# Mutating a helical minibinder against an ABC transporter ATP-binding protein

The starting design was a 94-residue minibinder that rested its first two helices against the ATP-binding protein of a Veillonellaceae ABC transporter.

Target sequence: MKAHIRIEGLRVGTKHKDILKDIDLIVPERAVTAIIGMSGCGKSTLLHSLNQTLGDGVQIHGGKIFLDDRDISGMDVGELRKKVGLIGQQPTVFPFSLMNNMLYALNYHRKGTTLQRRETAVEALKAAGLYDEVKDMLDSPAGSLSGGQQQRLCIARALALDPQALLLDEPCSALDIKSTLRIEETLKKLKDRCAVLIVTHNLSQAKRLADYVVYMEKGQIIERRTTEDLFSHPEREETKTYLSYIQ

Starting binder: GEEERIEKAEKQIIALLKFFAKKLEKRRGSGKYSQFTIQAPDTLRQFLGGLIKEELTEEQLKRILRTKETQKEIERLKNKIVIDFIDNEFVNSN

Predicted complex (target, then binder):
């Protein structure tokens, strides 16, 4: 099932300061939305608010977050994180085979027979663009994969749970251009299955990949536009300045 | 057989505990430590819960977790939130 994410008046911070000051945003289904801005503007904090993985000392101080019009504050955290997958900058692959990295969560959720769960894992590996590269090594340790393959395994693992949204926090920052482009092609296809929200400092990536771009500065959303409008016809002076310096 | 299945599961549990201990130690003193502390219980619930559904009875899992070797690896996590989660959800559950 697909859903949109709606954020209303979100404030997040430590006891001493706000990191997100008053965020209003809709992340639509069937689209890739990119968040851009300087390091430290709150991009990652926004992602971690959406699946409740904020670090100790960082709390939501106000506002509401909805997943398909359901307030996430009332959701079981395990259910929320299944529906809203987060892919971090560093891939996390567990000390298991490729297949067991796919299966451990599927086994817990009891989706079908053992054969059906393996078929779900294979379909997710195909959807992540990884299966053809690894089909003869599914029983091999996942740690033997390249970094780019490990990130696609993490994407596949999240996809296997049939999420409503994928959140990606600088997913390509440690990867070469070939791996980056391969992940971008995967994400473009995945918007048909779920909402995709990517944080990146790479303007070329946002331009190639996203349908919508959100510019953030100092804990605030400055401007949200289609990709074409953001890069060709930005309305806010803060956005124009940022694009002129980063290019 | 059953003995072989239990031994395989025990090895996987120990490998995962060692993996978490390494990740926690590497991140100690950073903001990433607290984020990992929050995320690790979800992984442990899914992995250990999946083992109960697929490979082990609840009593077999409790016996594995209570062994000297496994308790040693749990202590090596040096993270009270994660240790208490394992204890409350799996070692001392009813």
């Amino acid at each position: 099932m697909k859903a949109h994410i709606r954020i209303e008046g979100l404030r997040v911070g430590t006891k001493h300061k706000d990191i997100l000051k008053d965020i209003d945003l809709i992340v639509p289904e069937r689209a890739v939305t990119a968040i851009i801005g300087m390091s430290g503007c709150g991009k990652s904090t926004l992602l971690h608010s959406l699946n409740q993985t904020l670090g100790d000392g960082v709390q939501i101080h106000g506002g509401k977050i909805f997943l398909d019009d359901r307030d996430i504050s009332g959701m079981d955290v395990g259910e929320l994180r299944k529906k809203v997958g987060l892919i971090g900058q560093q891939p996390t692959v567990f000390p298991f085979s490729l297949m067991n990295n796919m299966l451990y969560a599927l086994n817990y959720h009891r989706k079908g027979t053992t054969l059906q769960r393996r078929e779900t894992a294979v379909e997710a590996l195909k959807a992540a663009g990884l299966y053809d590269e690894v089909k003869d090594m599914l029983d091999s340790p996942a740690g033997s994969l390249s970094g780019g393959q490990q990130q696609r395994l993490c994407i596949a693992r999240a996809l296997a749970l049939d999420p409503q949204a994928l959140l990606l926090d600088e997913p390509c920052s440690a990867l070469d251009i070939k791996s980056t482009l391969r992940i971008e092609e995967t994400l473009k296809k995945l918007k048909d299955r779920c909402a995709v929200l990517i944080v990146t400092h790479n303007l070329s990536q946002a331009k190639r990949l996203a349908d919508y771009v959100v510019y953030m500065e100092k804990g605030q959303i400055i401007e949200r536009r289609t990709t074409e409008d953001l890069f060709s016809h930005p309305e806010r002076e803060e956005t124009k300045t940022y694009l002129s310096y980063i290019q | 057989g059953e003995e072989e299945r239990i031994e395989k599961a025990e090895k996987q549990i120990i490998a995962l505990l060692k993996f978490f201990a390494k990740k926690l130690e590497k991140r100690r003193g950073s903001g990433k430590y607290s984020q990992f502390t929050i995320q690790a219980p979800d992984t442990l619930r899914q992995f250990l819960g999946g083992l109960i559904k697929e490979e082990l009875t609840e009593e077999q899992l409790k016996r594995i977790l209570r062994t000297k070797e496994t308790q040693k690896e749990i202590e090596r996590l040096k993270n009270k939130i994660v240790i208490d989660f394992i204890d409350n959800e799996f070692v001392n559950s009813n």

All structures here are computed, and every gain, loss or neutral result is an estimate rather than a measurement.

On binder helix 1, Ala15, Leu16 and Phe19 covered the target loop from Thr92 to Phe96. Helix 2 stretched from target Asp56, past Arg81, to the helical surface around Tyr104 and Tyr108.

## Trial 1: p.Lys11Arg/p.Gln39Tyr/p.Thr43Val/p.Gln46Leu

Binder Lys11 had no steady target contact. Gln39 touched target Thr53, Thr43 met target Phe94 and Tyr104, and Gln46 lay against target Tyr104, Ala105 and Tyr108.

These substitutions enhanced predicted affinity and became the running best. Tyr39 reached target Thr92 and Phe94, Leu46 added target His109, and binder Gln12 picked up target Phe96. Val43 kept the same partners, while Arg11 stayed unengaged. Better nonpolar packing on an aromatic surface may explain the gain, though no mutation was isolated.

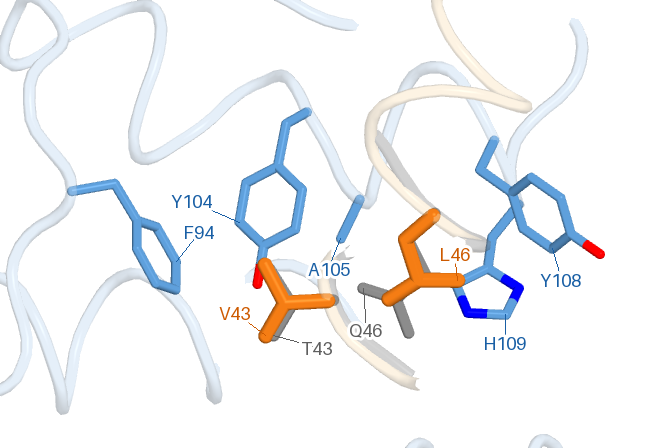
Binder p.Gln46Leu/p.Thr43Val, with old side chains gray, new ones orange, and target residues including Phe94, Tyr104 and Tyr108 blue. Dashes in these pictures mark polar contacts in a single prediction; the text counts only contacts that most of the models share.

## Trial 2: p.Phe19Arg/p.Gln35Leu

Binder Phe19 covered target Thr92, Val93, Phe94 and Pro95, while Gln35 touched target His48.

The predicted outcome was a large loss of binding. The variant could not be placed reliably, so its contacts are unknown. Putting a charge against a largely nonpolar loop is a plausible cause.

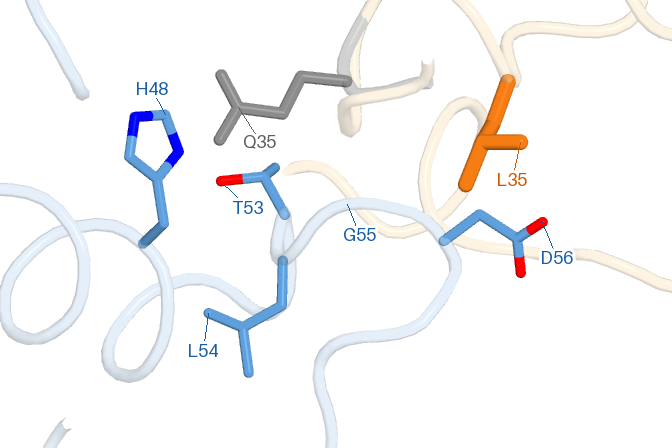
Binder p.Gln35Leu, overlaid on the earlier pose, near target His48, Thr53 and Asp56.

## Trial 3: p.Leu46Trp/p.Phe47Asn

Binder Leu46 sat against target Tyr104, Ala105, Tyr108 and His109, and Phe47 bridged target Phe96 and Tyr104.

The computed call was much worse. Both replacements kept those partners, and Trp46 also reached target Leu161. However, binder Leu16 and Phe20 lost target Phe94, and Tyr39 lost target Thr92. The bulky indole may have shifted the binder, while asparagine probably suited the aromatic neighbours poorly.

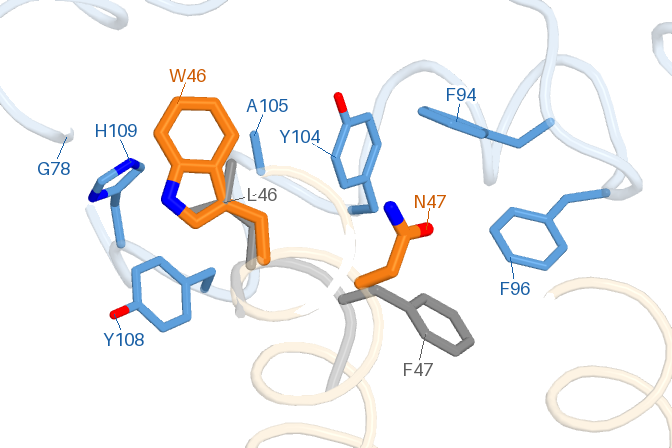
Binder p.Leu46Trp/p.Phe47Asn beside target Phe96, Tyr104, Tyr108 and His109.

## Trial 4: p.Lys8Leu/p.Ser34Trp/p.Ile38Met/p.Glu54Asp

Binder Lys8 made no lasting contact. Ser34 touched target Gly55 and hydrogen-bonded to the Asp56 backbone, Ile38 met target Thr53, and Glu54 touched target Asn107 while pairing with Arg117.

With these mutations, modelled binding appeared diminished. Trp34 stayed on the loop without the hydrogen bond, and neither Met38 nor Leu8 engaged the target. Asp54 formed salt bridges with target Arg110 and Arg117 but left Asn107. Binder Gln12 and Phe20 also lost contacts, so the extra salt bridge apparently could not cover the losses.

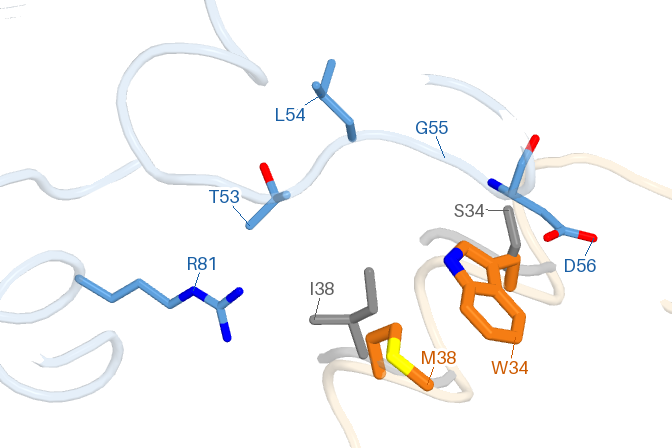
Binder p.Ser34Trp/p.Ile38Met near target Thr53, Gly55, Asp56 and Arg81.

## Trial 5: p.Gln12Asn/p.Asp42Glu/p.Phe47Gly/p.Lys53Trp

Binder Gln12 touched target Phe96, Asp42 formed a salt bridge with target Arg81, and Phe47 met target Phe96 and Tyr104. Lys53 lay along target Tyr108 and hydrogen-bonded to its backbone.

Under these mutations, predicted binding was far worse, with no dependable binding geometry. Gly47 is a reasonable suspect, since glycine removes the ring and tends to destabilize helices.

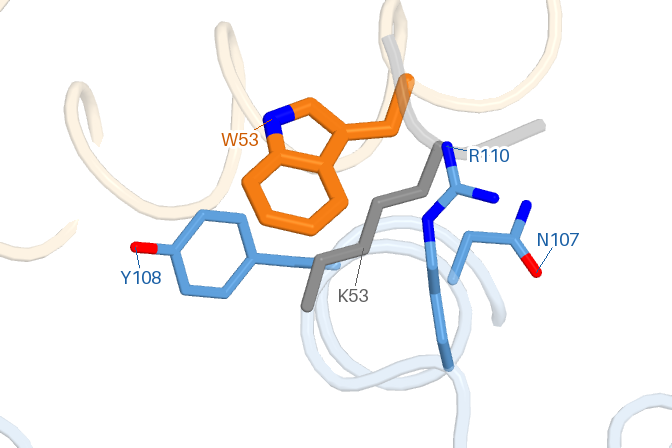
Binder p.Lys53Trp with target Asn107, Tyr108 and Arg110.

## Trial 6: p.Arg45His/p.Ile81Lys

Binder Arg45 only grazed target Tyr108, and Ile81, on helix 5, had no stable target partner.

The substitutions were neutral for predicted affinity and were not kept. His45 rested on target Tyr108 and hydrogen-bonded to it, Lys81 paired with target Asp56, and binder Phe20 lost target Phe94. The new polar contacts may have done little more than replace interactions with water.

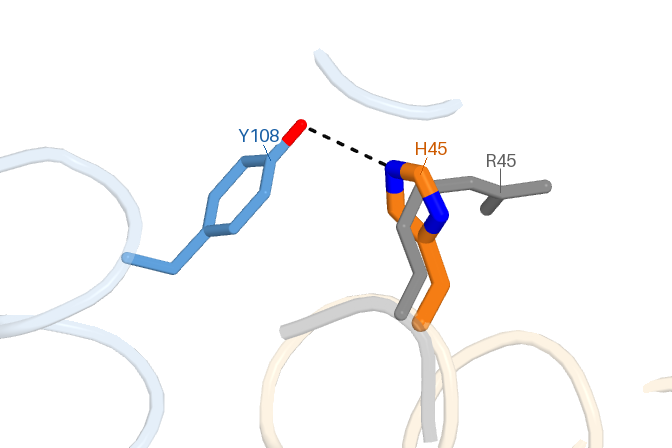
Binder p.Arg45His beside target Tyr108.

## Trial 7: p.Phe19His/p.Thr37Ala

Binder Phe19 spanned target Thr92 through Pro95, whereas Thr37 had no regular contact.

The result was a predicted loss of binding. His19 retained only target Pro95, Ala37 remained unengaged, and binder Asp42 lost its packing against target Arg81. A smaller, more polar ring probably covered the loop less well.

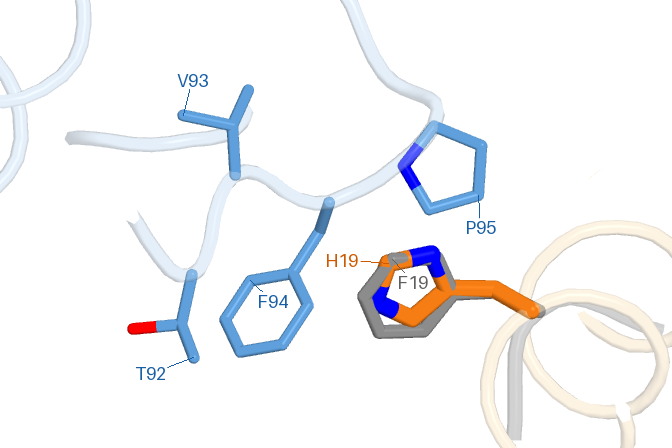
Binder p.Phe19His with target Thr92, Val93, Phe94 and Pro95.

## Trial 8: p.Ile6Val/p.Glu58Lys

Neither binder Ile6, on helix 1, nor Glu58, on helix 3, consistently touched the target.

The prediction came back as no real difference, and the trial 1 design remained the running best. Neither replacement engaged the target, which probably explains why even a charge reversal was tolerated.

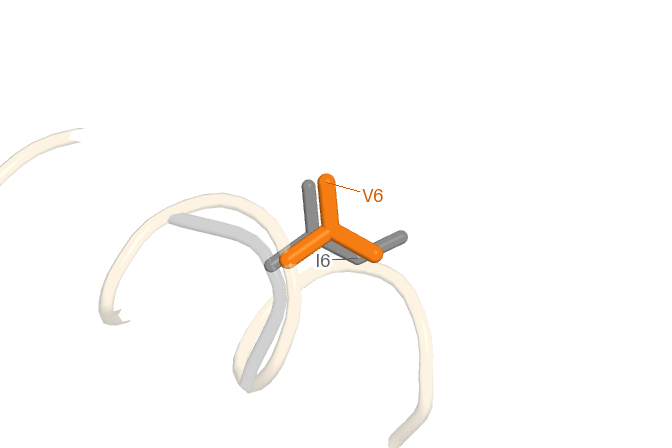
Binder p.Ile6Val, with no target residue near enough to draw.

## Trial 9: p.Leu16Asn/p.Tyr39Leu/p.Arg45Leu/p.Phe47Leu

Binder Leu16, Tyr39 and Phe47 together covered target Thr92, Phe94, Phe96 and Tyr104, while Arg45 brushed target Tyr108.

With this set present, computed binding appeared sharply diminished, and no trustworthy arrangement emerged. Removing aromatic rings while making position 16 polar probably stripped too much from the hydrophobic interface.

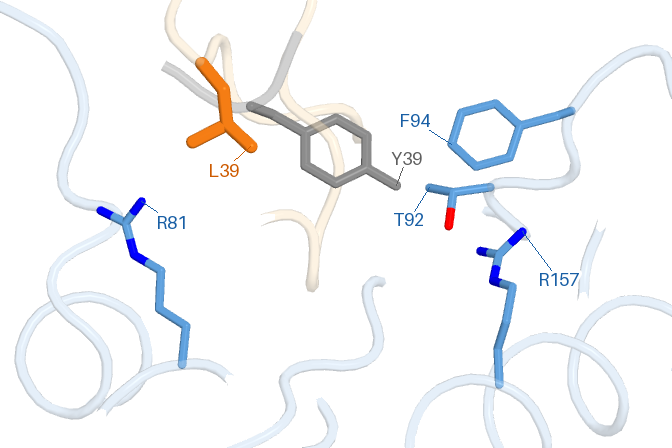
Binder p.Tyr39Leu among target Arg81, Thr92, Phe94 and Arg157.

## Trial 10: p.Ser34Glu/p.Leu46Phe

Binder Ser34 touched target Gly55 and bonded to the Asp56 backbone, and Leu46 occupied the target patch around Ala105 and Tyr108.

Under this pair, modelled binding was much worse. Glu34 kept the hydrogen bond but brought a negative charge close to target Asp56. Phe46 kept leucine's partners, yet binder Gln12 and Phe20 lost target Phe96 and Phe94, respectively. Charge repulsion, crowding at position 46, or both could be responsible.

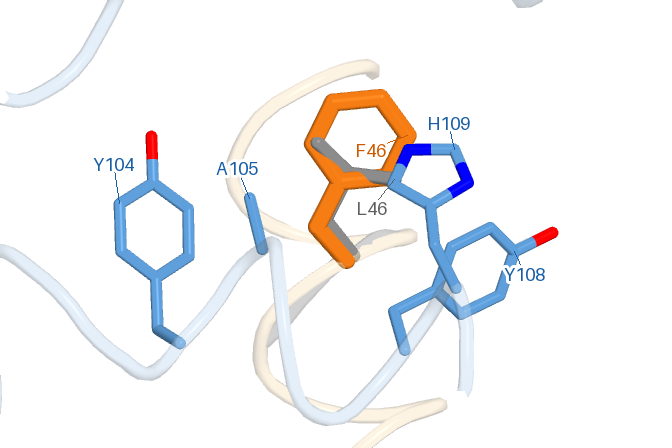
Binder p.Leu46Phe against target Tyr104, Ala105, Tyr108 and His109.

## Trial 11: p.Ser34Val/p.Arg45Phe/p.Gly49Trp/p.Lys53Phe

Binder Ser34 and Lys53 hydrogen-bonded to the target backbone at Asp56 and Tyr108, respectively. Binder Arg45 and Gly49 only skimmed that tyrosine.

The substitutions greatly reduced predicted affinity and left the binder's placement uncertain. Valine and phenylalanine side chains cannot form those hydrogen bonds, and tryptophan may not have fitted where glycine had been.

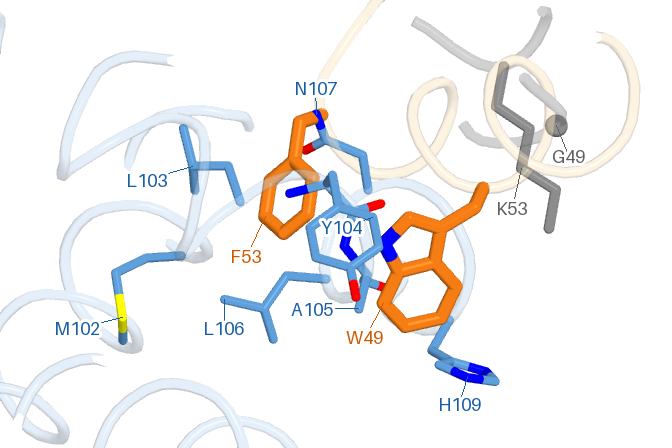
Binder p.Lys53Phe/p.Gly49Trp, overlaid on the earlier pose, near target Tyr104, Asn107 and His109.

## Trial 12: p.Gln12Arg/p.Gln35Glu/p.Leu46Phe/p.Lys53Arg

Binder Gln12 met target Phe96, Gln35 met target His48, and both Leu46 and Lys53 lay against target Tyr108.

The computed outcome was a large drop in binding. Arg12 and Glu35 made only glancing contacts, and Arg53 traded target Tyr108 and its backbone bond for Arg110. Phe46 kept the same neighbours, but binder Phe19, Phe20 and Tyr39 each lost a contact with the target loop. As in trials 3 and 10, a large ring at position 46 may have disturbed packing elsewhere, though it was never tested alone.

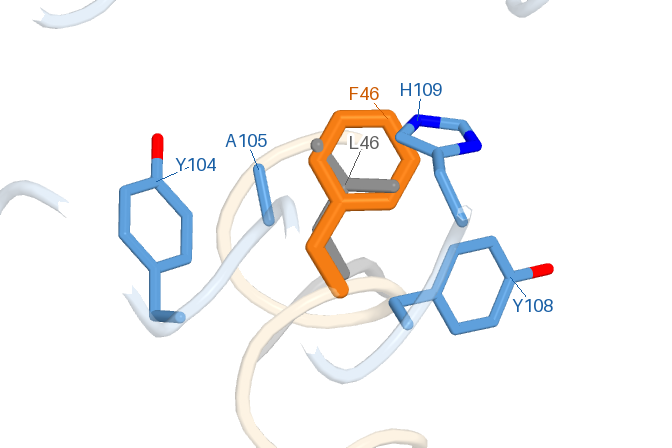
Binder p.Leu46Phe beside target Tyr104, Ala105, Tyr108 and His109.

## Trial 13: p.Val43Ile/p.Phe47Met

Binder Val43 touched target Phe94 and Tyr104, and Phe47, a helical turn away, touched target Phe96 and Tyr104.

The predicted call was far worse. Ile43 lost target Tyr104, while Met47 added target Phe94 and binder Leu16 and Phe20 lost it. Binder Tyr39 gained target Thr53, and Ser34 left target Gly55. Both replacements were hydrophobic, which suggests that shape mattered here too.

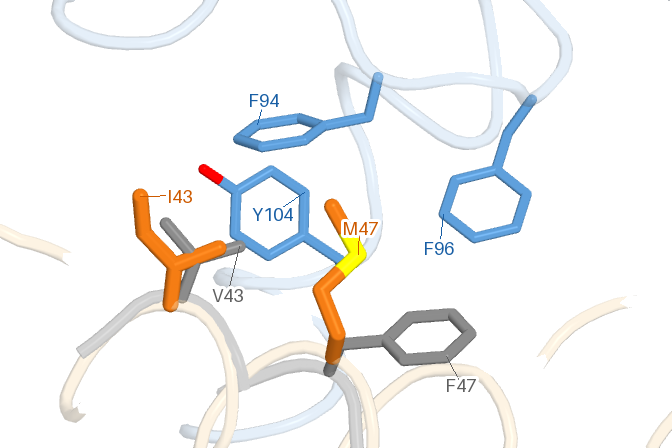
Binder p.Phe47Met/p.Val43Ile with target Phe94, Phe96 and Tyr104.

## Trial 14: p.Asp42Trp/p.Phe47Leu

Binder Asp42 paired with target Arg81, and Phe47 lay against target Phe96 and Tyr104.

With these changes, predicted binding appeared greatly diminished. Trp42 touched target Gly78 and Arg81 without a salt bridge, and binder Tyr39 gained target Thr53 and Arg81. Leu47 added target Phe94, which binder Leu16 and Phe20 again lost, and Ser34 lost packing against target Asp56. The missing charge pair and rearranged packing may both have contributed.

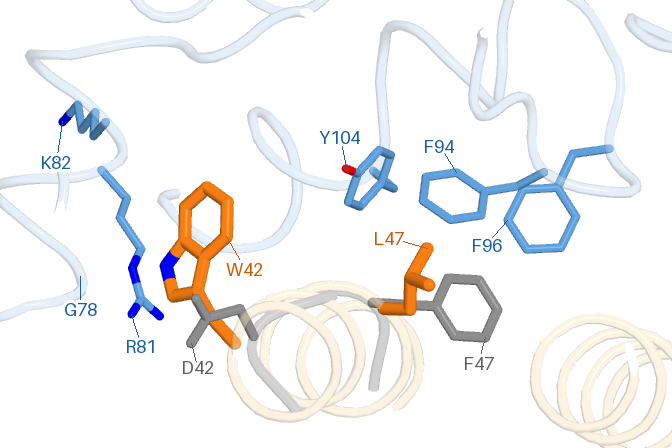
Binder p.Phe47Leu/p.Asp42Trp near target Arg81, Phe94, Phe96 and Tyr104.

## Trial 15: p.Phe19Glu/p.Asp42Asn

Binder Phe19 covered target Thr92 through Pro95, and Asp42 offset the charge of target Arg81.

Under these mutations, computed binding was much worse, and no reliable complex formed in the prediction. A carboxylate probably suited the nonpolar loop poorly, and neutral asparagine could not preserve the salt bridge.

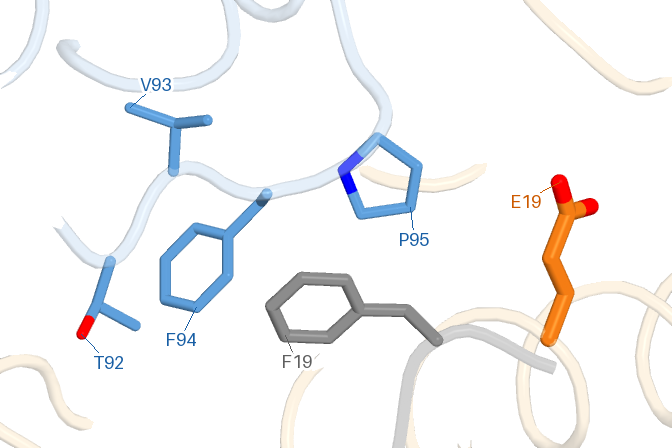
Binder p.Phe19Glu beside target Thr92, Val93, Phe94 and Pro95.

## Trial 16: p.Pro41Ile/p.Val43Thr

Binder Pro41 sat within helix 2 without a steady target contact, and Val43 met target Phe94 and Tyr104.

The substitutions enhanced predicted affinity and became the running best. Ile41 stayed off the target, the restored Thr43 kept valine's partners, and binder Tyr39 gained a hydrogen bond to target Arg157. Replacing proline may have regularized the helix and repositioned the tyrosine, although threonine's contribution cannot be separated.

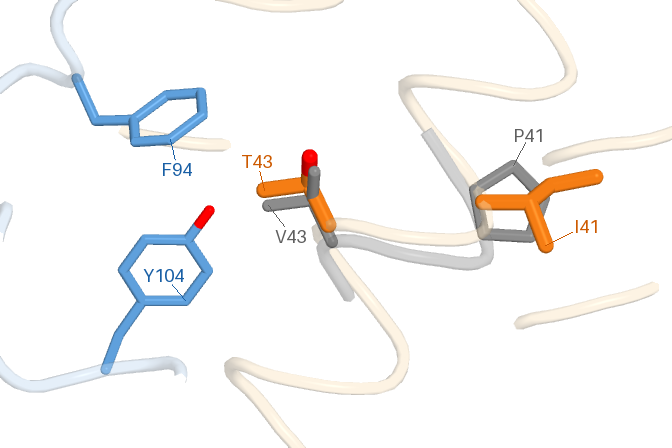
Binder p.Val43Thr/p.Pro41Ile with target Phe94 and Tyr104.

## The resulting design and what the target favors

The overall best came from trial 16. It carried p.Lys11Arg/p.Gln39Tyr/p.Pro41Ile/p.Gln46Leu relative to the starting design and was predicted to bind better than it.

Final binder: GEEERIEKAERQIIALLKFFAKKLEKRRGSGKYSQFTIYAIDTLRLFLGGLIKEELTEEQLKRILRTKETQKEIERLKNKIVIDFIDNEFVNSN

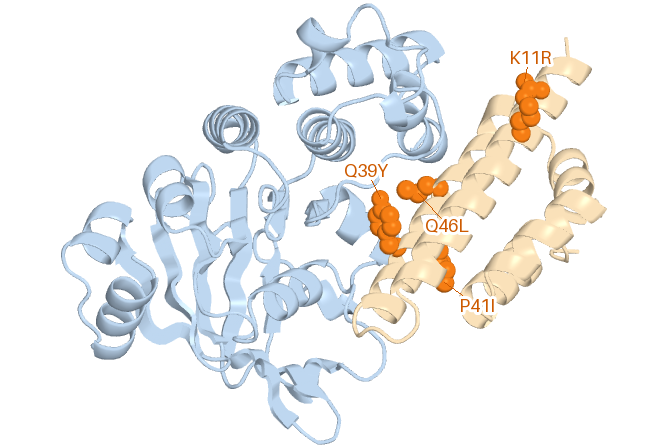
The final complex, with the target pale blue, the binder pale orange and side chains that differ from the start as orange spheres.

The predictions favor a closely fitted hydrophobic center against target Phe94, Phe96 and Tyr104. On the binder, that means Leu16, Phe19 and Phe20 over the loop, Phe47 between aromatic rings, and a small branched threonine or valine at position 43. They also favor leucine at position 46, Tyr39 with its hydroxyl available to target Arg157, and possibly a helix without proline at position 41.

Around that center, the favored contacts are polar: binder Ser34 and Lys53 bond to the target backbone, while Asp42 and Glu54 pair with target Arg81 and Arg117.

Because mutations always came in groups, individual preferences remain inferences. With that caveat, the predictions argue against polar or charged residues at binder position 19, replacing Phe47, large rings at position 46, an acid next to target Asp56, and trading the outer hydrogen bonds or salt bridges for hydrophobic bulk.